# Changing a helical minibinder against Ferp_0825

The starting design was a 70-residue helical minibinder against the UPF0146 protein Ferp_0825 from Archaeoglobaceae. Its first helix lay across several target loops, flanked by helices 2 and 4. All structures and binding outcomes described here came from computational prediction, not experiment.

Target: MTKFKALGEYIANNYSGKIVEVGVGSYYEVAEYLKRRGFEVVTIDISPRREETIKDDVLNPRVEIYEGASLIYAIRPPYEIQESIIKLAEKIGCDAIIVPLKSEVVEGGKLTTYRGVSFYVFRR

Starting design: MRELFEMFYVLPAHLVKYQNHPKMFRNLKKKAQIVYDIIKDDPEFKKFVEEMSEEDKEIYNEGMALFLSN

Structure prediction before any mutation:
Amino acid sequence: MTKFKALGEYIANNYSGKIVEVGVGSYYEVAEYLKRRGFEVVTIDISPRREETIKDDVLNPRVEIYEGASLIYAIRPPYEIQESIIKLAEKIGCDAIIVPLKSEVVEGGKLTTYRGVSFYVFRR
Amino acid sequence: MRELFEMFYVLPAHLVKYQNHPKMFRNLKKKAQIVYDIIKDDPEFKKFVEEMSEEDKEIYNEGMALFLSN
């Protein structure tokens, strides 16, 4: 619970404008925090659990959904889709943040630790 | 141990999402089996599951059904 609050704080301190979360599942706490802070937040999932979440598969993305984003982030995505998220952010021209599953190393990213939370940042 | 409990919560949810992606499903099930074998007999894991929200429990139970099926 509090573990991912720090991610929301990091994003709010370092990004502006449109933020996209991929693979939101049922965990909206970070997206809701960012919305309360005034960000435009789009949540994405291949199997949406809420009406506001857009259905999309990042292995075959509808790129227009992501256009204008300053950041695309994902919390504990399957290893198999991480590269697709990173490549999508490159195509959009924005940063990517991946919070990996325990023991995963996300190659090419900068390991960043903020208030006890570790994640990989990919700068455009 | 709590990180392993959370990891196993995430993996069943991934099984639900990717049940129509055979290679990903097999890989996710394999990862889930490794973690499950570590935590399945831990009484704190049972408590962790019981404390989930009803929405989270529904996802977890759906994923467990897929995980336990042959």

On binder helix 1, Met7, Val10, His14 and Tyr18 covered a patch formed by target Ile46, Arg76, Pro78 and Leu101. Helix 2 met target Glu80, and helix 4 reached target Ser26 and Arg49. Each mutant was compared with the parent sequence, meaning the best design up to that point.

## N61R

Binder Asn61, on helix 4, made no steady target contact. The change was predicted to be tolerated. Arginine made none either, which probably explains the indifference.

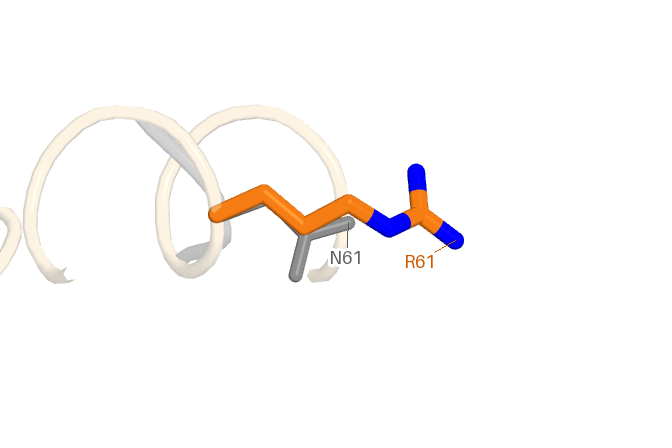
N61R, with no target residue near enough to draw; close-ups show old side chains in gray, new ones in orange and target residues in blue. Throughout, dashed lines are the polar contacts of just the one model drawn; some don't hold up in repeat predictions, and the text doesn't count them.

## V10I, E55K and I59Y

Binder Val10 packed against target Arg76 and Leu101, Glu55 grazed target Ser26 and Arg49, and Ile59 rested on that arginine. Predicted affinity stayed about level. Ile10 kept valine's partners, Lys55 reached target Tyr27, and Tyr59 spread over target Gly25, Ser26 and Arg49. The added packing brought no net benefit, and binder Glu6 lost its salt bridge to target Arg76.

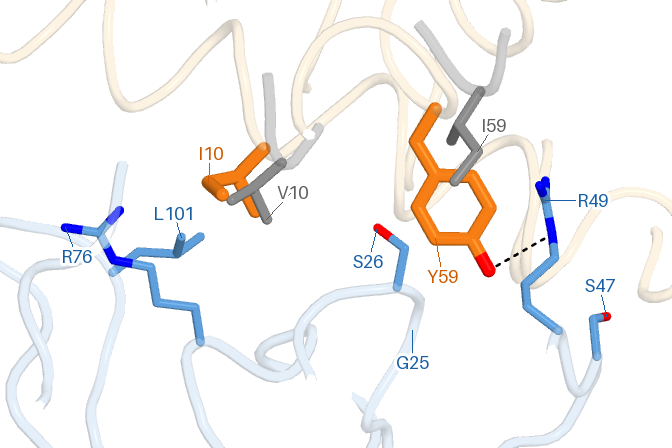
I59Y and V10I with target Gly25, Ser26, Ser47, Arg49, Arg76 and Leu101.

## V10I, K31T and I59F

Alongside the packing of binder Val10 and Ile59, this mutant altered Lys31, the salt-bridge partner of target Glu80. It was disfavored by the calculation, and no reliable pose emerged. Threonine is short and uncharged, so losing the bridge was a plausible cause, though untested alone.

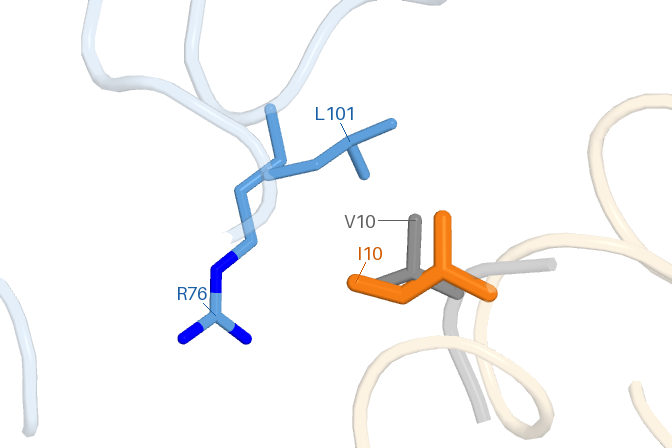
V10I with target Arg76 and Leu101.

## V16L, N27Y and E62I

Binder Val16 and Glu62 only brushed target Arg49, while Asn27 hydrogen-bonded to target Glu80. Predicted affinity fell, and the binder's placement became uncertain. Tyrosine may have been too long to replace asparagine's bond, but any of the three changes could have contributed.

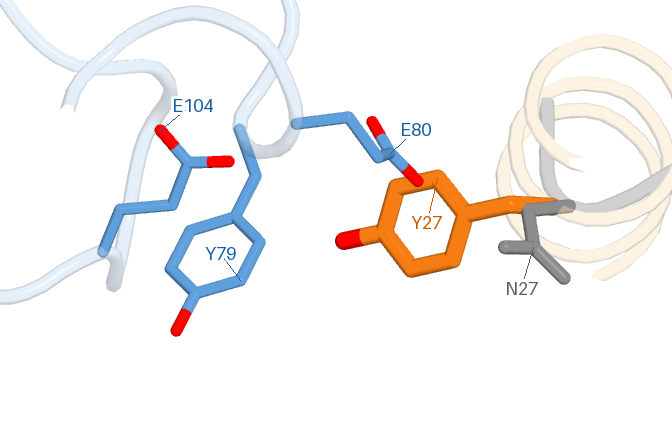
N27Y, overlaid on the earlier pose, with target Tyr79, Glu80 and Glu104.

## E3P, V10G and K17R

Binder Glu3 formed salt bridges with target Lys3 and Lys102, Val10 sat on the central patch, and Lys17 paired with target Asp45 while touching Ile46. Together the changes were predicted to impair binding. No dependable pose was found. Proline and glycine can both destabilize helices, and glycine also removed a packing side chain, so helix 1 may have suffered.

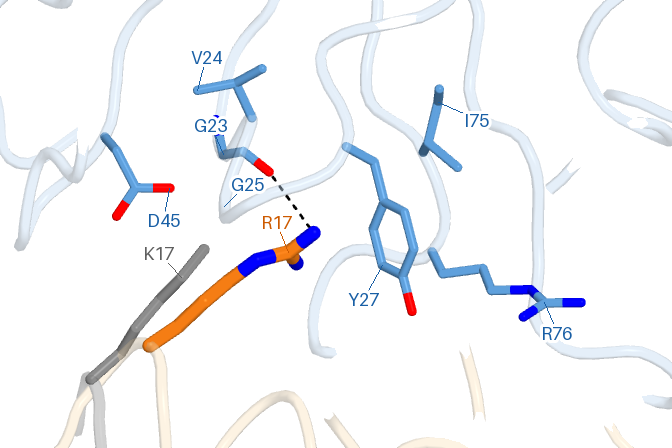
K17R with target Gly23, Val24, Gly25, Tyr27, Asp45, Ile75 and Arg76.

## M24F, E55D and E62D

Binder Met24, on helix 2, lay against target Glu80; Glu55 and Glu62 had only glancing contact around target Arg49. Predicted affinity decreased sharply, leaving no trustworthy pose. A rigid ring may have fitted poorly where methionine could flex, and aspartate also suits helices less well than glutamate.

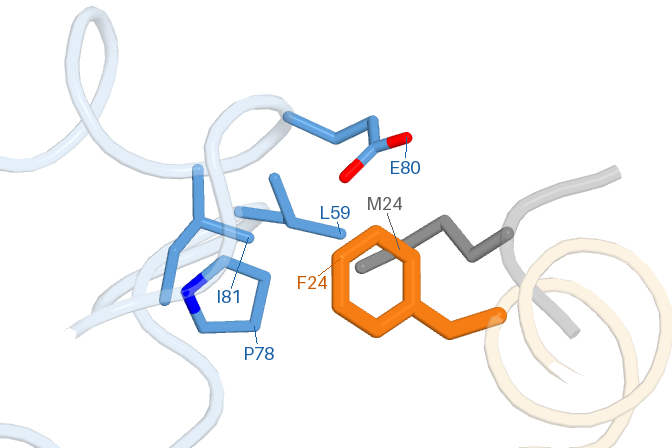
M24F with target Leu59, Pro78, Glu80 and Ile81.

## E3W

Binder Glu3 paired with target Lys3 and Lys102. The calculation had no real preference between mutant and parent sequence. Tryptophan gave up the salt bridges but still leaned on target Lys102, suggesting that charge was dispensable here.

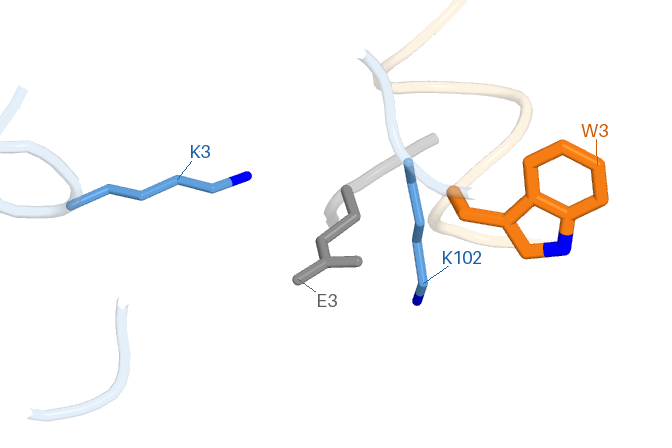
E3W with target Lys3 and Lys102.

## E6D

Binder Glu6 formed a salt bridge with target Arg76. Shortening it was predicted to be tolerated. Aspartate paired with target Lys102 instead, apparently an even trade. The starting design remained the parent sequence.

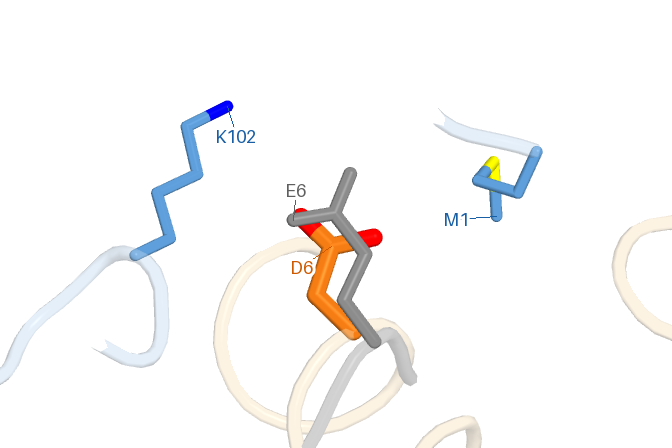
E6D with target Met1 and Lys102, the old binder overlaid on the new pose.

## M7E, K17S and H21Y

Binder Met7 packed against target Leu101, Lys17 paired with target Asp45, and His21, in the loop after helix 1, had no steady partner. Predicted affinity rose substantially, and this mutant became the parent sequence.

Glu7 lay against target Arg76, Leu101 and Lys102, hydrogen-bonding to the lysine's backbone. Ser17 hydrogen-bonded to target Asp45. Tyr21 packed on target Ile46 and hydrogen-bonded to Asp57, a site suited to a ring tipped with a hydroxyl. Extending the interface this way plausibly helped, although no change was tested separately.

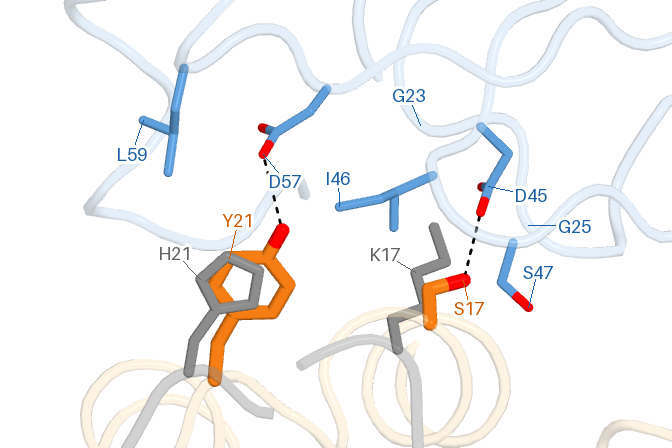
K17S and H21Y with target Gly23, Gly25, Asp45, Ile46, Ser47, Asp57 and Leu59.

## L15M, L28I and M52L

Binder Leu15 had no steady target contact, Leu28 skimmed target Pro78 and Leu101, and Met52 rested on target Tyr27. The combination was predicted to be severely damaging. Met15 made no steady contact, Ile28 packed on target Pro78, and Leu52 lost hold of the target. Binder His14 also lost its packing on target Arg76 and a hydrogen bond to the backbone of target Ile75, hinting that helix 1 had shifted.

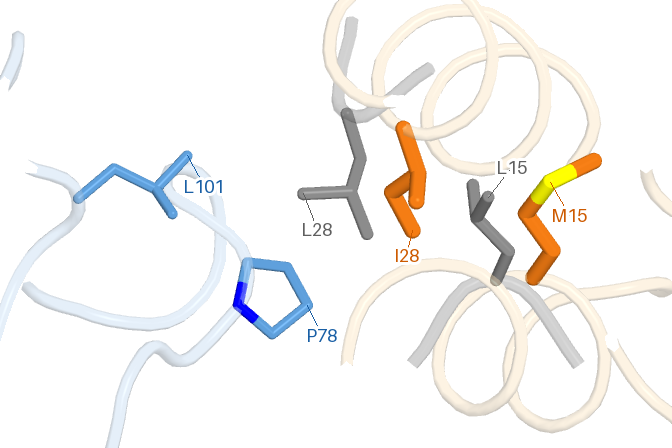
L28I and L15M with target Pro78 and Leu101.

## Y18D, M24Y and E58Y

In this parent sequence, binder Tyr18 covered target Ile46, Pro78 and Ile81, Met24 touched target Leu59, Glu80 and Ile81, and Glu58 had no steady partner. The mutant was strongly disfavored by the calculation, with no reliable pose. Aspartate probably suited the nonpolar patch poorly. A ring at position 24 again accompanied a large predicted loss, though never as the sole change.

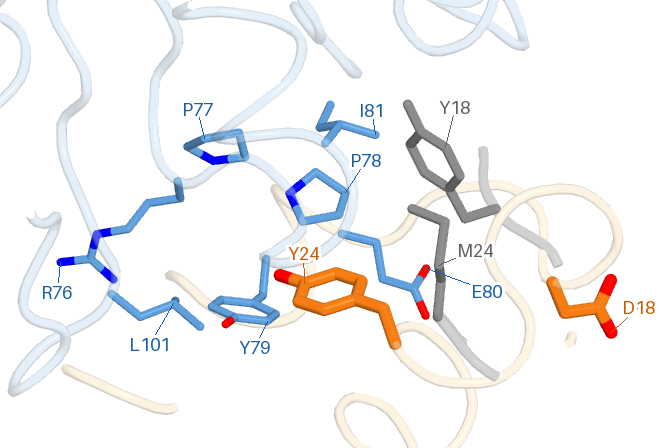
M24Y and Y18D with target Arg76, Pro77, Pro78, Tyr79, Glu80, Ile81 and Leu101.

## L28I

Binder Leu28 lay just within reach of target Pro78 and Leu101. Predicted affinity fell steeply with this single change. Isoleucine only grazed target Pro78, while binder Tyr9 and Val10 lost contact with target Tyr27 and binder Glu7 with target Arg76. Branching nearer the backbone may have disturbed helix packing in this particular parent sequence.

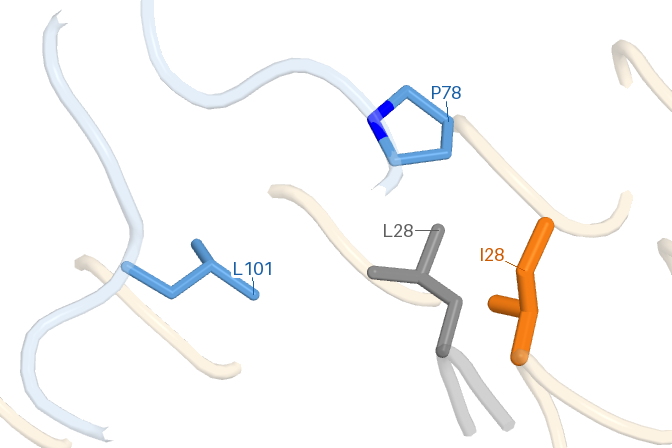
L28I with target Pro78 and Leu101.

## V35T

Binder Val35, on helix 2, had no steady target contact. Predicted affinity was essentially unchanged. Threonine, similar in shape, likewise stayed clear of the target.

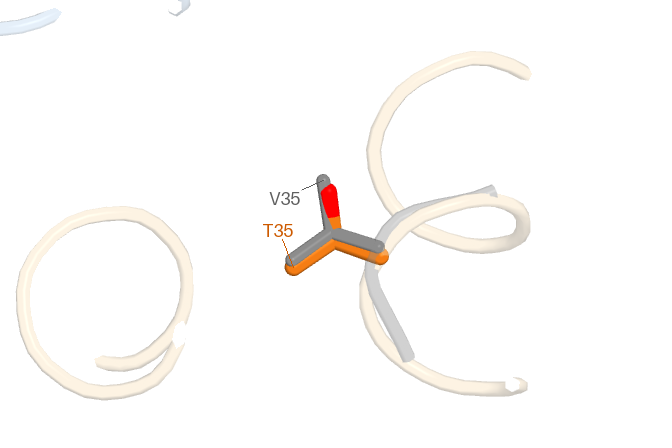
V35T, with no target residue near enough to draw.

## E50D

Binder Glu50, on helix 3, did not engage the target. The change was predicted to be tolerated, probably because aspartate kept the charge and also stayed off the interface. The parent sequence was retained.

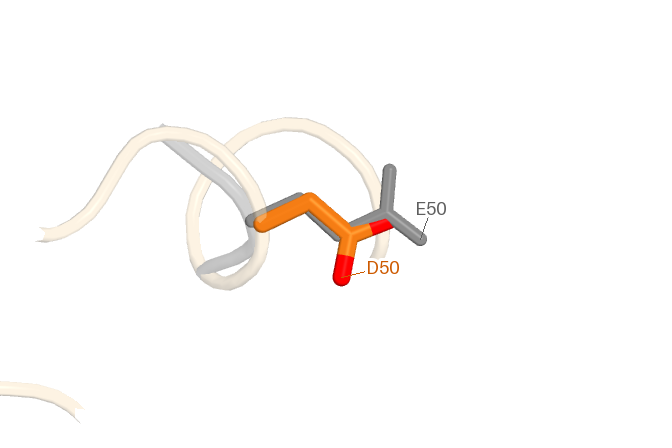
E50D, with no target residue near enough to draw.

## P12L

Binder Pro12 sat within helix 1 without a steady target contact. Leucine was predicted to improve binding and was carried forward. It made no steady contact either, but binder Glu6 gained salt bridges to target Lys3 and Arg76, and binder Glu7 exchanged contacts with target Arg76 and Lys102 for a hydrogen bond to Ser103. Proline interrupts a helix's backbone hydrogen bonding, so its removal probably helped helix 1 settle.

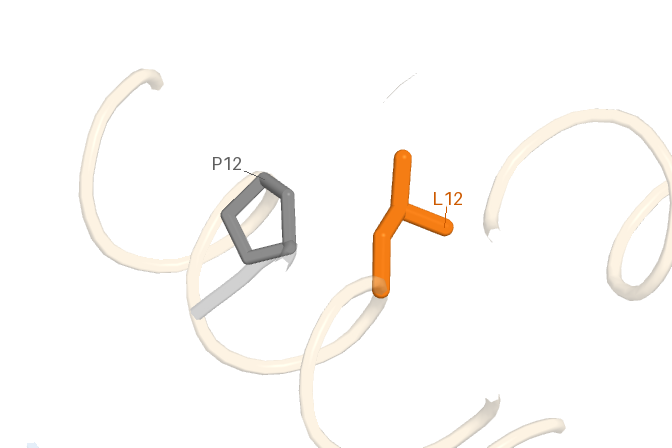
P12L, with no target residue near enough to draw.

## L28I, Q33R and M52L

Binder Leu28 now just reached target Pro78, while Gln33 and Met52 had no steady target partners. Predicted affinity increased, and all three changes were kept. Ile28 brushed target Glu80, Arg33 stayed off the interface, and Leu52 packed against target Met1. Binder Glu6 gained hydrogen bonds to target Thr2 but lost its bridge to target Lys3.

Engaging the target's N-terminus may have helped. L28I had been predicted to be damaging earlier, both alone and with L15M and M52L, so Leu12 or Arg33 may have altered its effect; the contacts did not settle this.

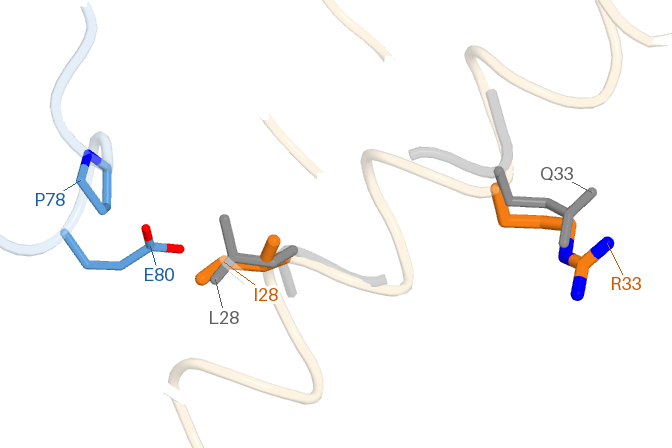
L28I and Q33R with target Pro78 and Glu80.

## The final design

This last mutant was the best overall, carrying M7E, P12L, K17S, H21Y, L28I, Q33R and M52L. Its modelled interface was confident, and its predicted affinity was far above that of the start.

Final design: MRELFEEFYVLLAHLVSYQNYPKMFRNIKKKARIVYDIIKDDPEFKKFVEELSEEDKEIYNEGMALFLSN

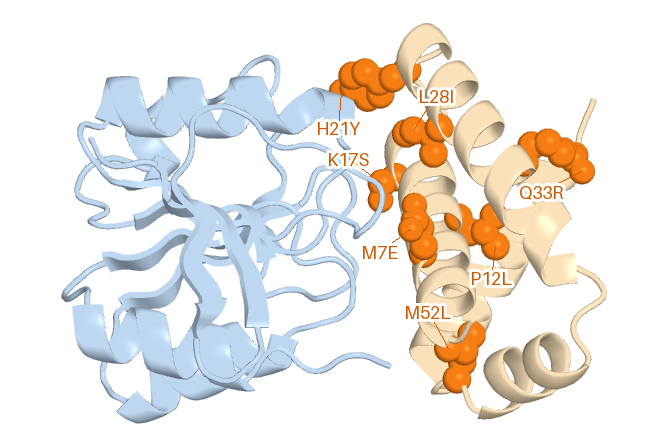
The final complex, with the target pale blue, the binder pale orange and changed side chains as orange spheres.

## What this target wants from a binder

The predictions favored a proline-free middle of helix 1, with nonpolar side chains at binder positions 10 and 11 against target Leu101, His14 bonding to the backbone of target Arg76, and Tyr18 over target Ile46, Pro78 and Ile81. The best designs paired binder Glu7 and a small Ser17 with Tyr21, which reached target Ile46, Asp57 and Leu59, and kept flexible Met24 beside target Pro78 and Ile81.

Around the rim, the favored design matched binder Glu6, Glu55 and Glu62 to target Arg76, Arg50 and Arg49, and binder Lys31 to target Glu80. Binder Tyr9, Phe48 and Leu52 gathered around target Met1.

The predictions argued against proline or glycine in helix 1, aspartate at binder position 18, rings at 24 and loss of Lys31, though this evidence came mostly from combined changes. Isoleucine at 28 called for caution, since its outcome depended on the surrounding sequence.